Side-chain swaps in a minibinder against an alphaproteobacterial peptidylprolyl isomerase

This site asks a binder to cover greasy surface while satisfying the charges beside it. The target, a peptidylprolyl isomerase from Alphaproteobacteria, presents a leucine-rich N-terminal helix together with a patch where arginines and a glutamate sit among a tyrosine, methionines and prolines. All structures and binding outcomes here are computed, and none comes from an assay.

Target sequence: MTRLLASLAALLALAGCGGPEPAIAPVNEAEPVNAAGVAEPVPERARVRLETTAGAIVVELDGARAPVTTANFLRYAEEGRFDGTSFYRAAPTQGARERGFVQGGIRRSYRRMLPPIAHEPTDETGLRHEAGTISMARSAPGMAMGEFFITTARMESMDARGGEPGYAAFGRVVEGMDTVRAILAMPTDPQAGSGAMRGQLLAEPVTIVTARRVADD

Starting binder sequence: NEEDLTPEEKKLSKEIKKLFKKLYKLIKEGKVDSDEVINIIKEIKALAYKVSKEFMDELEDIFDALEENN

Co-folded model of the target and the binder:
């Protein structure tokens, strides 16, 4: 804590008034992960196997419909950025414990986060939040940075509609839905989390040991 | 220095400074584990990505310290 506060204070002093300040170099241009800036073609379909301590989950990503989000997720997997992260949240629907979503990926490993990506809403992609849909968690549209969730039921409120941008669905579970449902049912800590996540953090997070692209068939 | 910054770089620096002040306040209030801190760090990273690799690298050391204290 003290070292952290000293570092933040030093950085704020560097950005503050008076005295010598560090020069801000020209903005680094990152290649967009969409089709215009992608170094390699985005596959129309790709499968990623998540090896977890609760079992394996295989998701099939829809690069044809959600190319920006698909390319981004594949980059996280290819670069090993999900390795050792977790499913950390289980959010059952009120009054229907078997329905809801599980959330995982990069929560606090900030160095592993890639830049945010353009939001691909379901009313543009034609995807929907159904049982087994994988989608990007985010604080705001265009701010998805490596957190994702898997729904266990139709979640109409997560689809874009009436000017609401929803969440960027980009694929579906093709193997391991029993594992997803088991994670949803795991104990949470009623004293952990804040805001909408209060009482939804898993008492024991489920480790994502690896996330690797696998053969389509 | 600010005199060497483009108008866009000045806007980025000002916005990042505001976010760091907010982050510092939350950490002093004992809210380091909050979703607010996580979201502010993501906003800072999104803006810092547009500034420079050197600035981003310095920020990564600070963010590693936040991770280690959680």
């Amino acid at each position: 804590m003290t070292r952290l506060l000293a570092s933040l204070a030093a950085l704020l002093a560097l950005a503050g008034c008076g005295g010598p300040e560090p020069a801000i170099a020209p903005v680094n241009e990152a290649e967009p992960v969409n089709a215009a800036g992608v170094a390699e073609p985005v596959p129309e379909r790709a499968r990623v196997r998540l090896e977890t301590t609760a079992g394996a989950i295989v998701v099939e990503l829809d690069g044809a419909r959600a190319p920006v989000t698909t390319a981004n997720f594949l980059r996280y997997a290819e670069e090993g950025r999900f390795d050792g992260t977790s499913f950390y949240r289980a959010a059952p629907t009120q009054g229907a414990r078997e329905r809801g979503f599980v959330q995982g990926g990069i929560r606090r490993s900030y160095r592993r986060m890639l830049p945010p990506i353009a939001h691909e809403p379901t009313d543009e992609t034609g995807l929907r939040h159904e049982a087994g849909t994988i989608s990007m968690a985010r604080s705001a549209p265009g701010m998805a940075m490596g957190e994702f969730f898997i729904t266990t039921a139709r979640m109409e409120s997560m689809d874009a509609r009436g000017g609401e941008p929803g969440y960027a669905a980009f694929g579906r579970v093709v193997e391991g839905m029993d594992t997803v449902r088991a994670i949803l049912a795991m104990p949470t800590d009623p004293q952990a989390g804040s805001g909408a996540m209060r009482g939804q953090l898993l008492a024991e997070p489920v480790t994502i040991v690896t996330a690797r692209r696998v053969a389509d068939d | 220095n600010e005199e060497d910054l483009t108008p866009e770089e000045k806007k980025l620096s000002k916005e990042i400074k505001k976010l760091f002040k907010k982050l510092y306040k939350l950490i002093k209030e004992g809210k380091v584990d909050s979703d607010e801190v996580i979201n502010i760090i993501k906003e800072i990273k999104a803006l810092a990505y547009k500034v420079s690799k050197e600035f981003m690298d310095e920020l990564e050391d600070i963010f590693d310290a936040l991770e280690e204290n959680n």

The binder has 70 residues in three helices. Helix 1 lays Phe20, Tyr24 and Ile27 against the target's leucines. Helix 2 pairs Asp35 with target Arg107 and Lys42 with target Glu147, while helix 3 brings Phe63 to target Tyr110 and Asp64 to target Arg111. Every swap is in the binder, and each round is built on and compared with the incumbent, the best design so far.

1. Asp4 to Asn, Glu58 to Gln and Ile62 to Val give a predicted gain over the start. In helix 3, Val62 keeps the isoleucine's contact with target Leu8 and adds Ser7, while position 58 now grazes target Leu11, Leu14 and Ala23. A neutral amide may suit those apolar neighbours better than a carboxylate. Position 4 has no steady partner either way. Binder Glu68 also gains a salt bridge to target Arg3, and all three swaps carry forward.

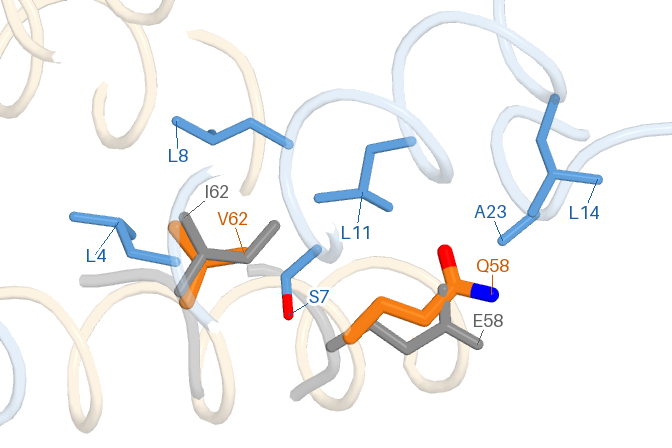
Ile62 to Val and Glu58 to Gln, with old side chains gray, new ones orange, and target residues including Ser7, Leu8 and Leu11 blue. Throughout, dashed lines are the polar contacts of just the one model drawn; the text follows the consensus of the predictions, so the two can differ.

2. Glu2 to Tyr, Ala65 to Ser and Leu66 to His bring a large predicted loss. In the incumbent, Glu2 has no steady contact, but both helix 3 residues rest on target Leu4, and Leu66 also meets target Tyr110. The variant cannot be placed reliably, so I can only infer that polar groups suit this hydrophobic seam poorly.

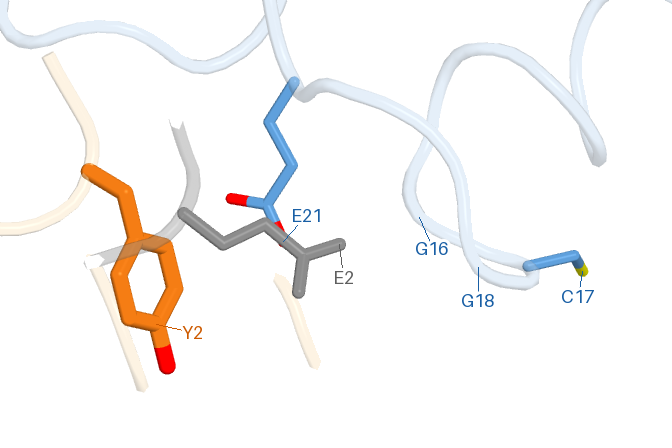
Glu2 to Tyr, with target Gly16, Cys17, Gly18 and Glu21.

3. Tyr24 to Leu with Ile38 to Phe is predicted to weaken binding greatly. Tyr24 covers target Leu5, Leu8 and Leu12, and Ile38 in helix 2 fits against target Arg107, Arg108 and Tyr110. Leucine may cover too little, or phenylalanine may crowd its neighbours, but there is no trustworthy complex to inspect.

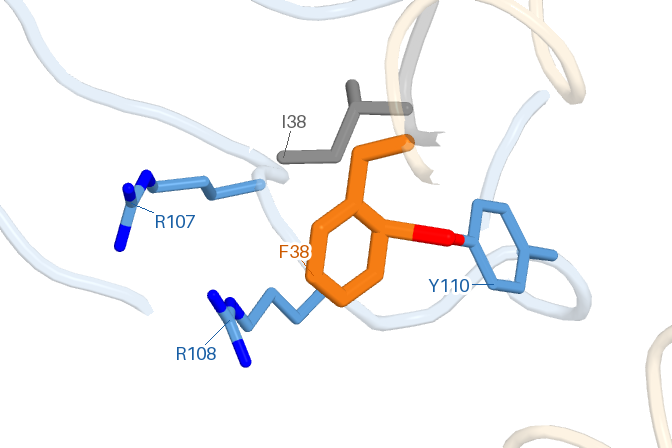
Ile38 to Phe, with target Arg107, Arg108 and Tyr110.

4. For Glu67 to Phe and Asn69 to Phe, the predicted effect is strongly negative. At the end of helix 3, Glu67 hydrogen-bonds to the target backbone at Tyr110 and Arg111, and Asn69 does so at Met1. A phenyl ring cannot replace those bonds, which is a plausible cause, although the variant's placement is uncertain.

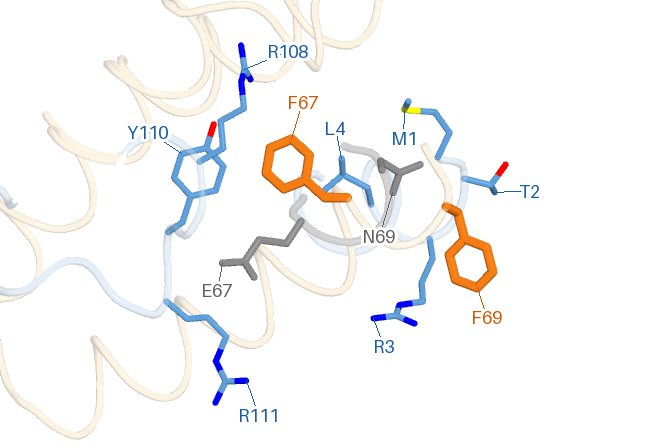
Glu67 to Phe and Asn69 to Phe, laid onto the incumbent's pose, with target Met1, Tyr110 and Arg111.

5. With Tyr24 to Leu and Lys45 to Tyr, the design is far less likely to bind, by the model. No dependable arrangement emerges. Lys45 in helix 2 donates hydrogen bonds to the backbone of target Tyr110 and Met113, a geometry that a stiff ring probably cannot copy. Leu24 has now appeared in two losses, but never alone.

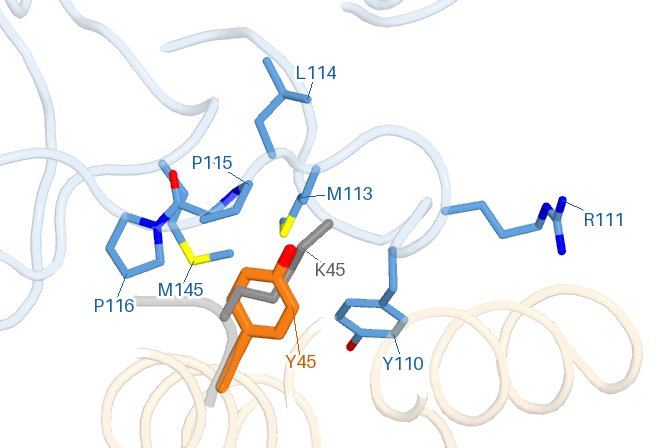
Lys45 to Tyr, with target Tyr110, Met113, Pro115 and Met145.

6. Tyr49 to Arg, Ser52 to Val and Phe55 to Asn produce a steep predicted loss. Around the turn between helices 2 and 3, Tyr49 lies on target Pro115, Ser52 brushes target Ala23, and Phe55 meets target Ile24. Aromatic rings pack well on proline and aliphatic groups, so their removal may be the cost. The new contacts are unresolved.

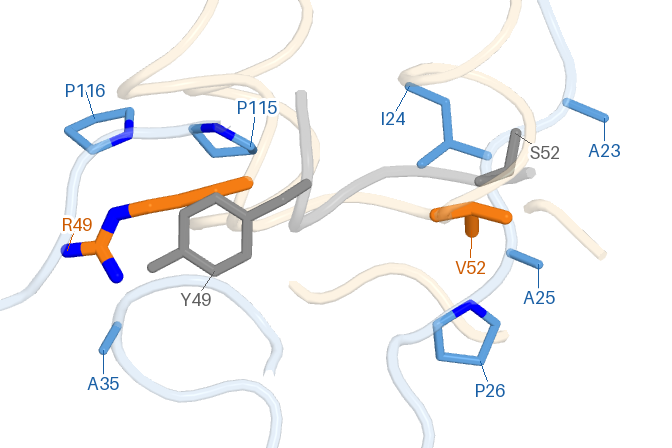
Tyr49 to Arg and Ser52 to Val, with target Ala23, Ile24, Pro115 and Pro116.

7. Glu9 to Val and Tyr49 to Lys are predicted to weaken binding sharply. Glu9 in helix 1 touches target Pro26 and hydrogen-bonds to the backbone of Val27, which a valine side chain cannot do. Lysine offers target Pro115 no flat face. With no credible docked structure, either swap could be responsible.

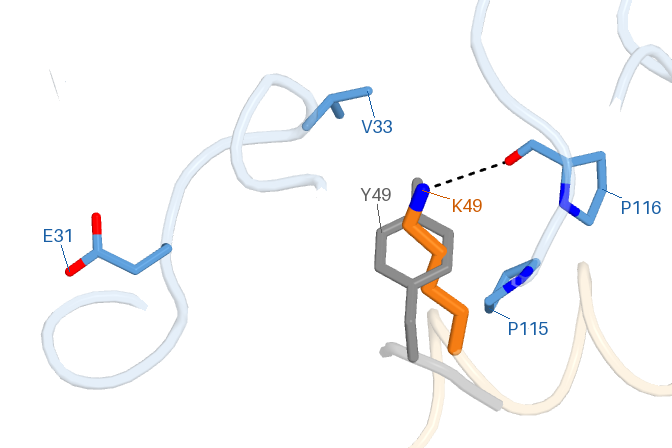
Tyr49 to Lys, with target Glu31, Val33, Pro115 and Pro116.

8. Phe55 to Met and Asp64 to Tyr, both in helix 3, give a predicted loss. Met55 lets go of target Ile24. Tyr64 still leans on target Arg111 but cannot keep the aspartate's salt bridge, and binder Glu68 loses its bridge to target Arg3. Packing against the arginine seems an incomplete substitute for charge pairing, though Met55 may share the blame.

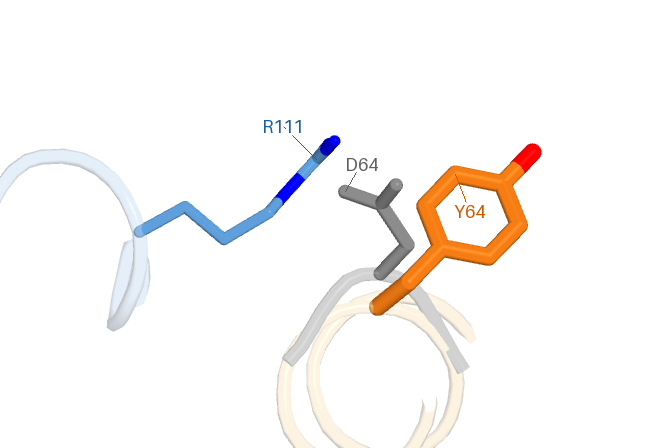
Asp64 to Tyr, with target Arg111.

9. The predicted effect of Ile27 to Gly and Asp35 to Ile is heavily negative. Glycine removes the side chain that meets target Leu4 and Leu5 and may loosen helix 1. Isoleucine can supply neither the aspartate's salt bridge to target Arg107 nor its hydrogen bond to Ser194. Both readings rest on the incumbent, since the variant finds no convincing position.

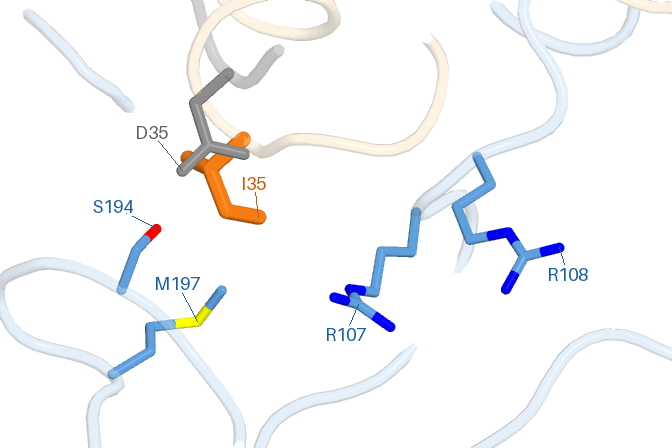
Asp35 to Ile, with target Arg107, Arg108, Ser194 and Met197.

10. Glu54 to Asp, Asp61 to Ser and Leu66 to His make binding much less likely, by the model. The variant's geometry is again unreliable. Of these helix 3 residues, Glu54 and Asp61 only skim the target, whereas Leu66 sits against target Leu4 and Tyr110. That makes the polar histidine, shared with round 2, my main suspect.

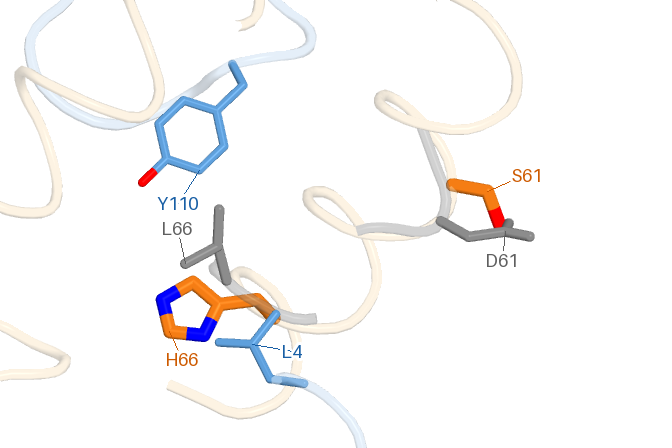
Leu66 to His and Asp61 to Ser, with target Leu4 and Tyr110.

11. Ile41 to Ala and Asn70 to Gln are predicted to strengthen binding. Ala41 in helix 2 still touches target Tyr110 despite its smaller size. At the C terminus, Asn70 simply rested on target Arg108; Gln70 adds a hydrogen bond to it through its own backbone, and both packs against and hydrogen-bonds to Tyr110. The extra methylene plausibly supplies the reach, and alanine may make room. The pair enters the incumbent together.

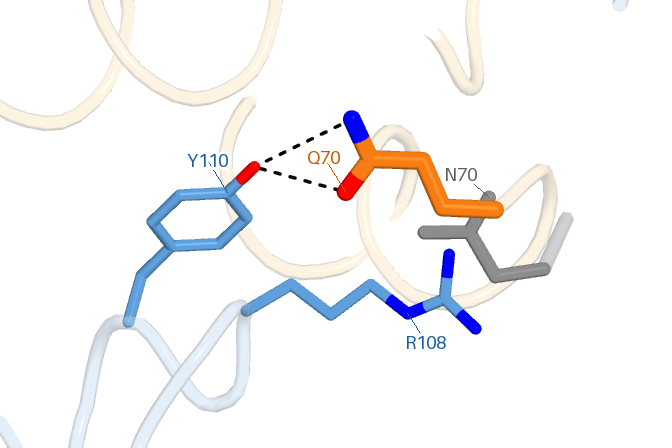
Asn70 to Gln, with target Arg108 and Tyr110.

12. Asp35 to His, Val51 to Trp and Ala65 to Leu lead to a large predicted loss. Trp51, ending helix 2, firms up a faint contact with target Pro22, and Leu65 reaches target Arg3 as well as Leu4. However, His35 reduces the salt bridge with target Arg107 to a hydrogen bond, and binder Glu60 and Glu68 lose their bridges to target Arg111 and Arg3. The added hydrophobic contact apparently cannot repay the lost charge pairing.

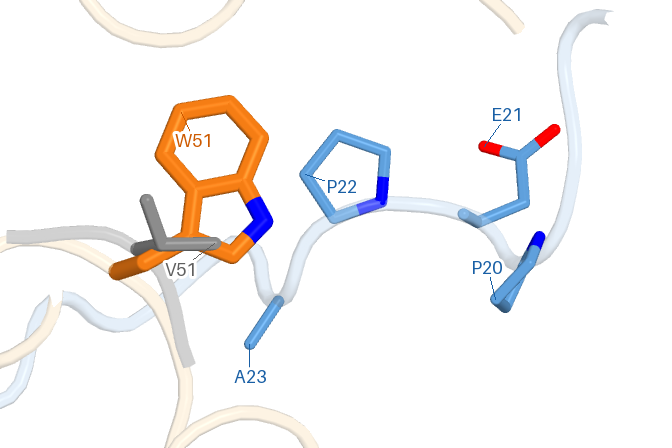
Val51 to Trp, with target Pro20, Glu21, Pro22 and Ala23.

13. Asn39 to Glu, Ser52 to Asp and Gln70 to Asn are predicted to weaken binding severely. Asn39 in helix 2 lay against target Ser139, whereas Glu39 puts a negative charge near target Glu147, probably a repulsive pairing. Asp52 makes only glancing contacts. Asn70 bonds to target Arg108 but no longer reaches Tyr110. The whole binder also shifts, making the causes hard to separate.

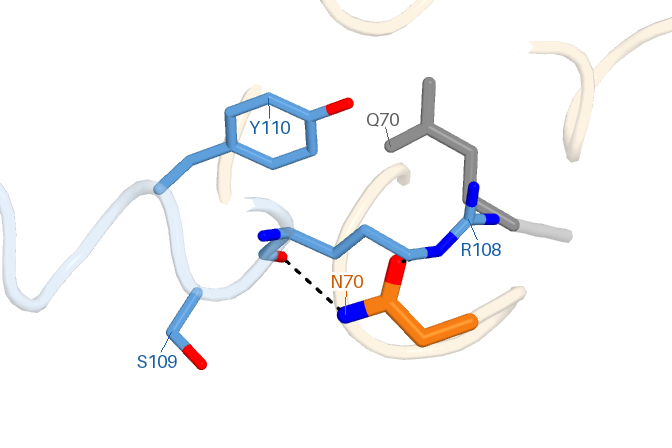
Gln70 to Asn, with target Arg108, Ser109 and Tyr110.

14. For Asp35 to Glu and Glu43 to Asp, the predicted effect is positive. Both helix 2 swaps keep the charge and alter its reach. Glu35 retains the bridge to target Arg107 while trading contacts with Ser194 and Met197 for Gly193 and Leu201. Asp43 stays on target Met143 and adds a hydrogen bond to Ser139, suggesting that the shorter acid fits that hydroxyl better. Both are kept.

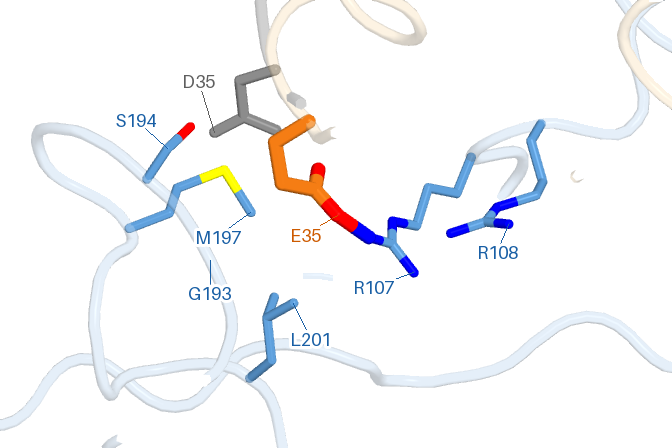
Asp35 to Glu, with target Arg107, Gly193, Ser194, Met197 and Leu201.

15. Ile38 to Glu and Ala41 to Leu leave the design far less likely to bind, by the model. In the incumbent, Ile38 lies along target Arg108 and Ala41 against target Tyr110. An acid near arginines looks attractive, but this spot may need apolar packing. Bulk at position 41 is a weak explanation by itself, since isoleucine sat there earlier. No reliable structure settles the matter.

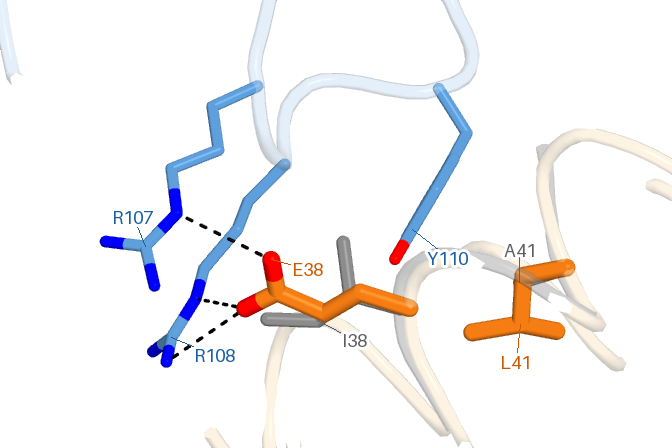
Ile38 to Glu and Ala41 to Leu, with target Arg107, Arg108 and Tyr110.

16. Ser13 to Leu, Lys42 to Arg and Ala65 to Gln yield a predicted gain. Leu13 in helix 1 just brushes target Pro26, and Arg42 preserves the lysine's bridge to target Glu147 and its contact with Met113. Where Ala65 only touched target Leu4, Gln65 also meets Arg3 and hydrogen-bonds to Ser7 and the Leu4 backbone. That amide is the likeliest contributor, though it is not tested alone. All three join the incumbent.

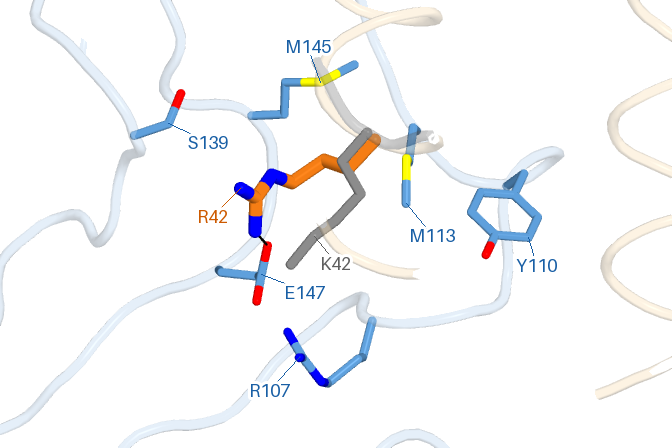
Lys42 to Arg, with target Met113, Met145 and Glu147.

17. Asn39 to Glu, Ser52 to His and Gln65 to Met have a strongly negative predicted effect. Met65 keeps the packing on target Arg3 and Leu4 but forfeits the hydrogen bonds, consistent with the amide mattering. Neither Glu39 nor His52 has a steady partner, so the contacts do not explain any part they play. The incumbent stands.

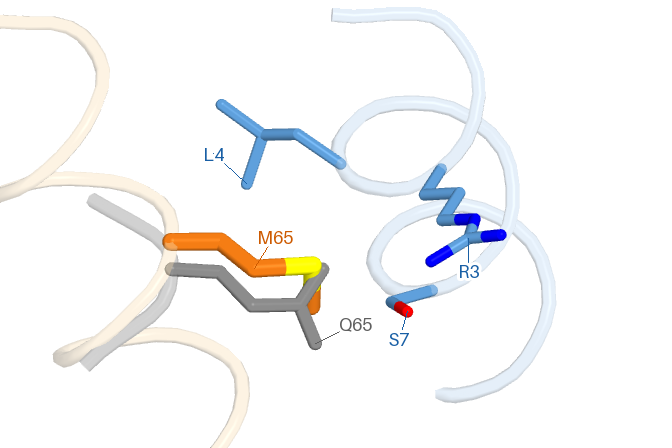
Gln65 to Met, with target Arg3, Leu4 and Ser7.

The best design overall comes from round 16 and represents a large predicted gain over the start. It combines the swaps of rounds 1, 11, 14 and 16.

Final binder sequence: NEENLTPEEKKLLKEIKKLFKKLYKLIKEGKVDSEEVINIARDIKALAYKVSKEFMDQLEDVFDQLEENQ

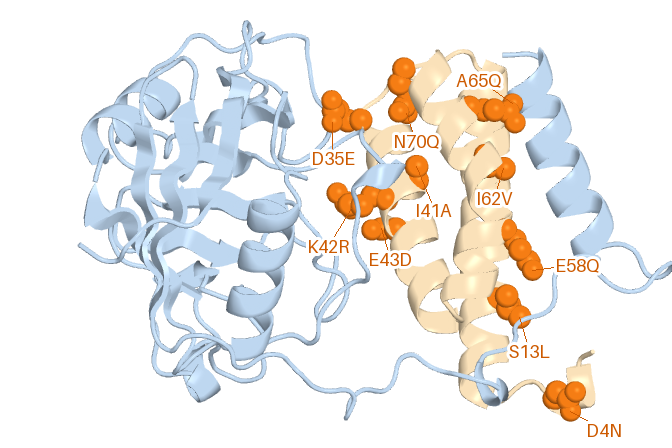
The final complex, with the target pale blue, the binder pale orange, and side chains that differ from the start as orange spheres.

Along the target's N-terminal helix, the predictions favor hydrophobic cover from binder Phe20, Tyr24, Ile27 and Leu66, edged by hydrogen-bonding amides at positions 65 and 69. Around target Tyr110 and Arg108, they favor apolar packing from binder Ile38, Ala41 and Phe63, with Lys45 bonding to the target backbone and Gln70 reaching the tyrosine. Binder Tyr49 supplies a ring for target Pro115 and Pro116. The favored polar pairings are binder Glu35 with target Arg107, Asp64 with Arg111, Arg42 with Glu147, and Asp43 with Ser139.

The predictions disfavor trading salt bridges or backbone hydrogen bonds for hydrophobic bulk, stripping the aromatic rings from binder positions 24, 49 and 55, and placing histidine at 66 or an acid at 38 or 39. Because every round combines swaps, these preferences are inferences, best supported where a loss recurs: with Leu24, Glu39, His66 or a basic residue at 49.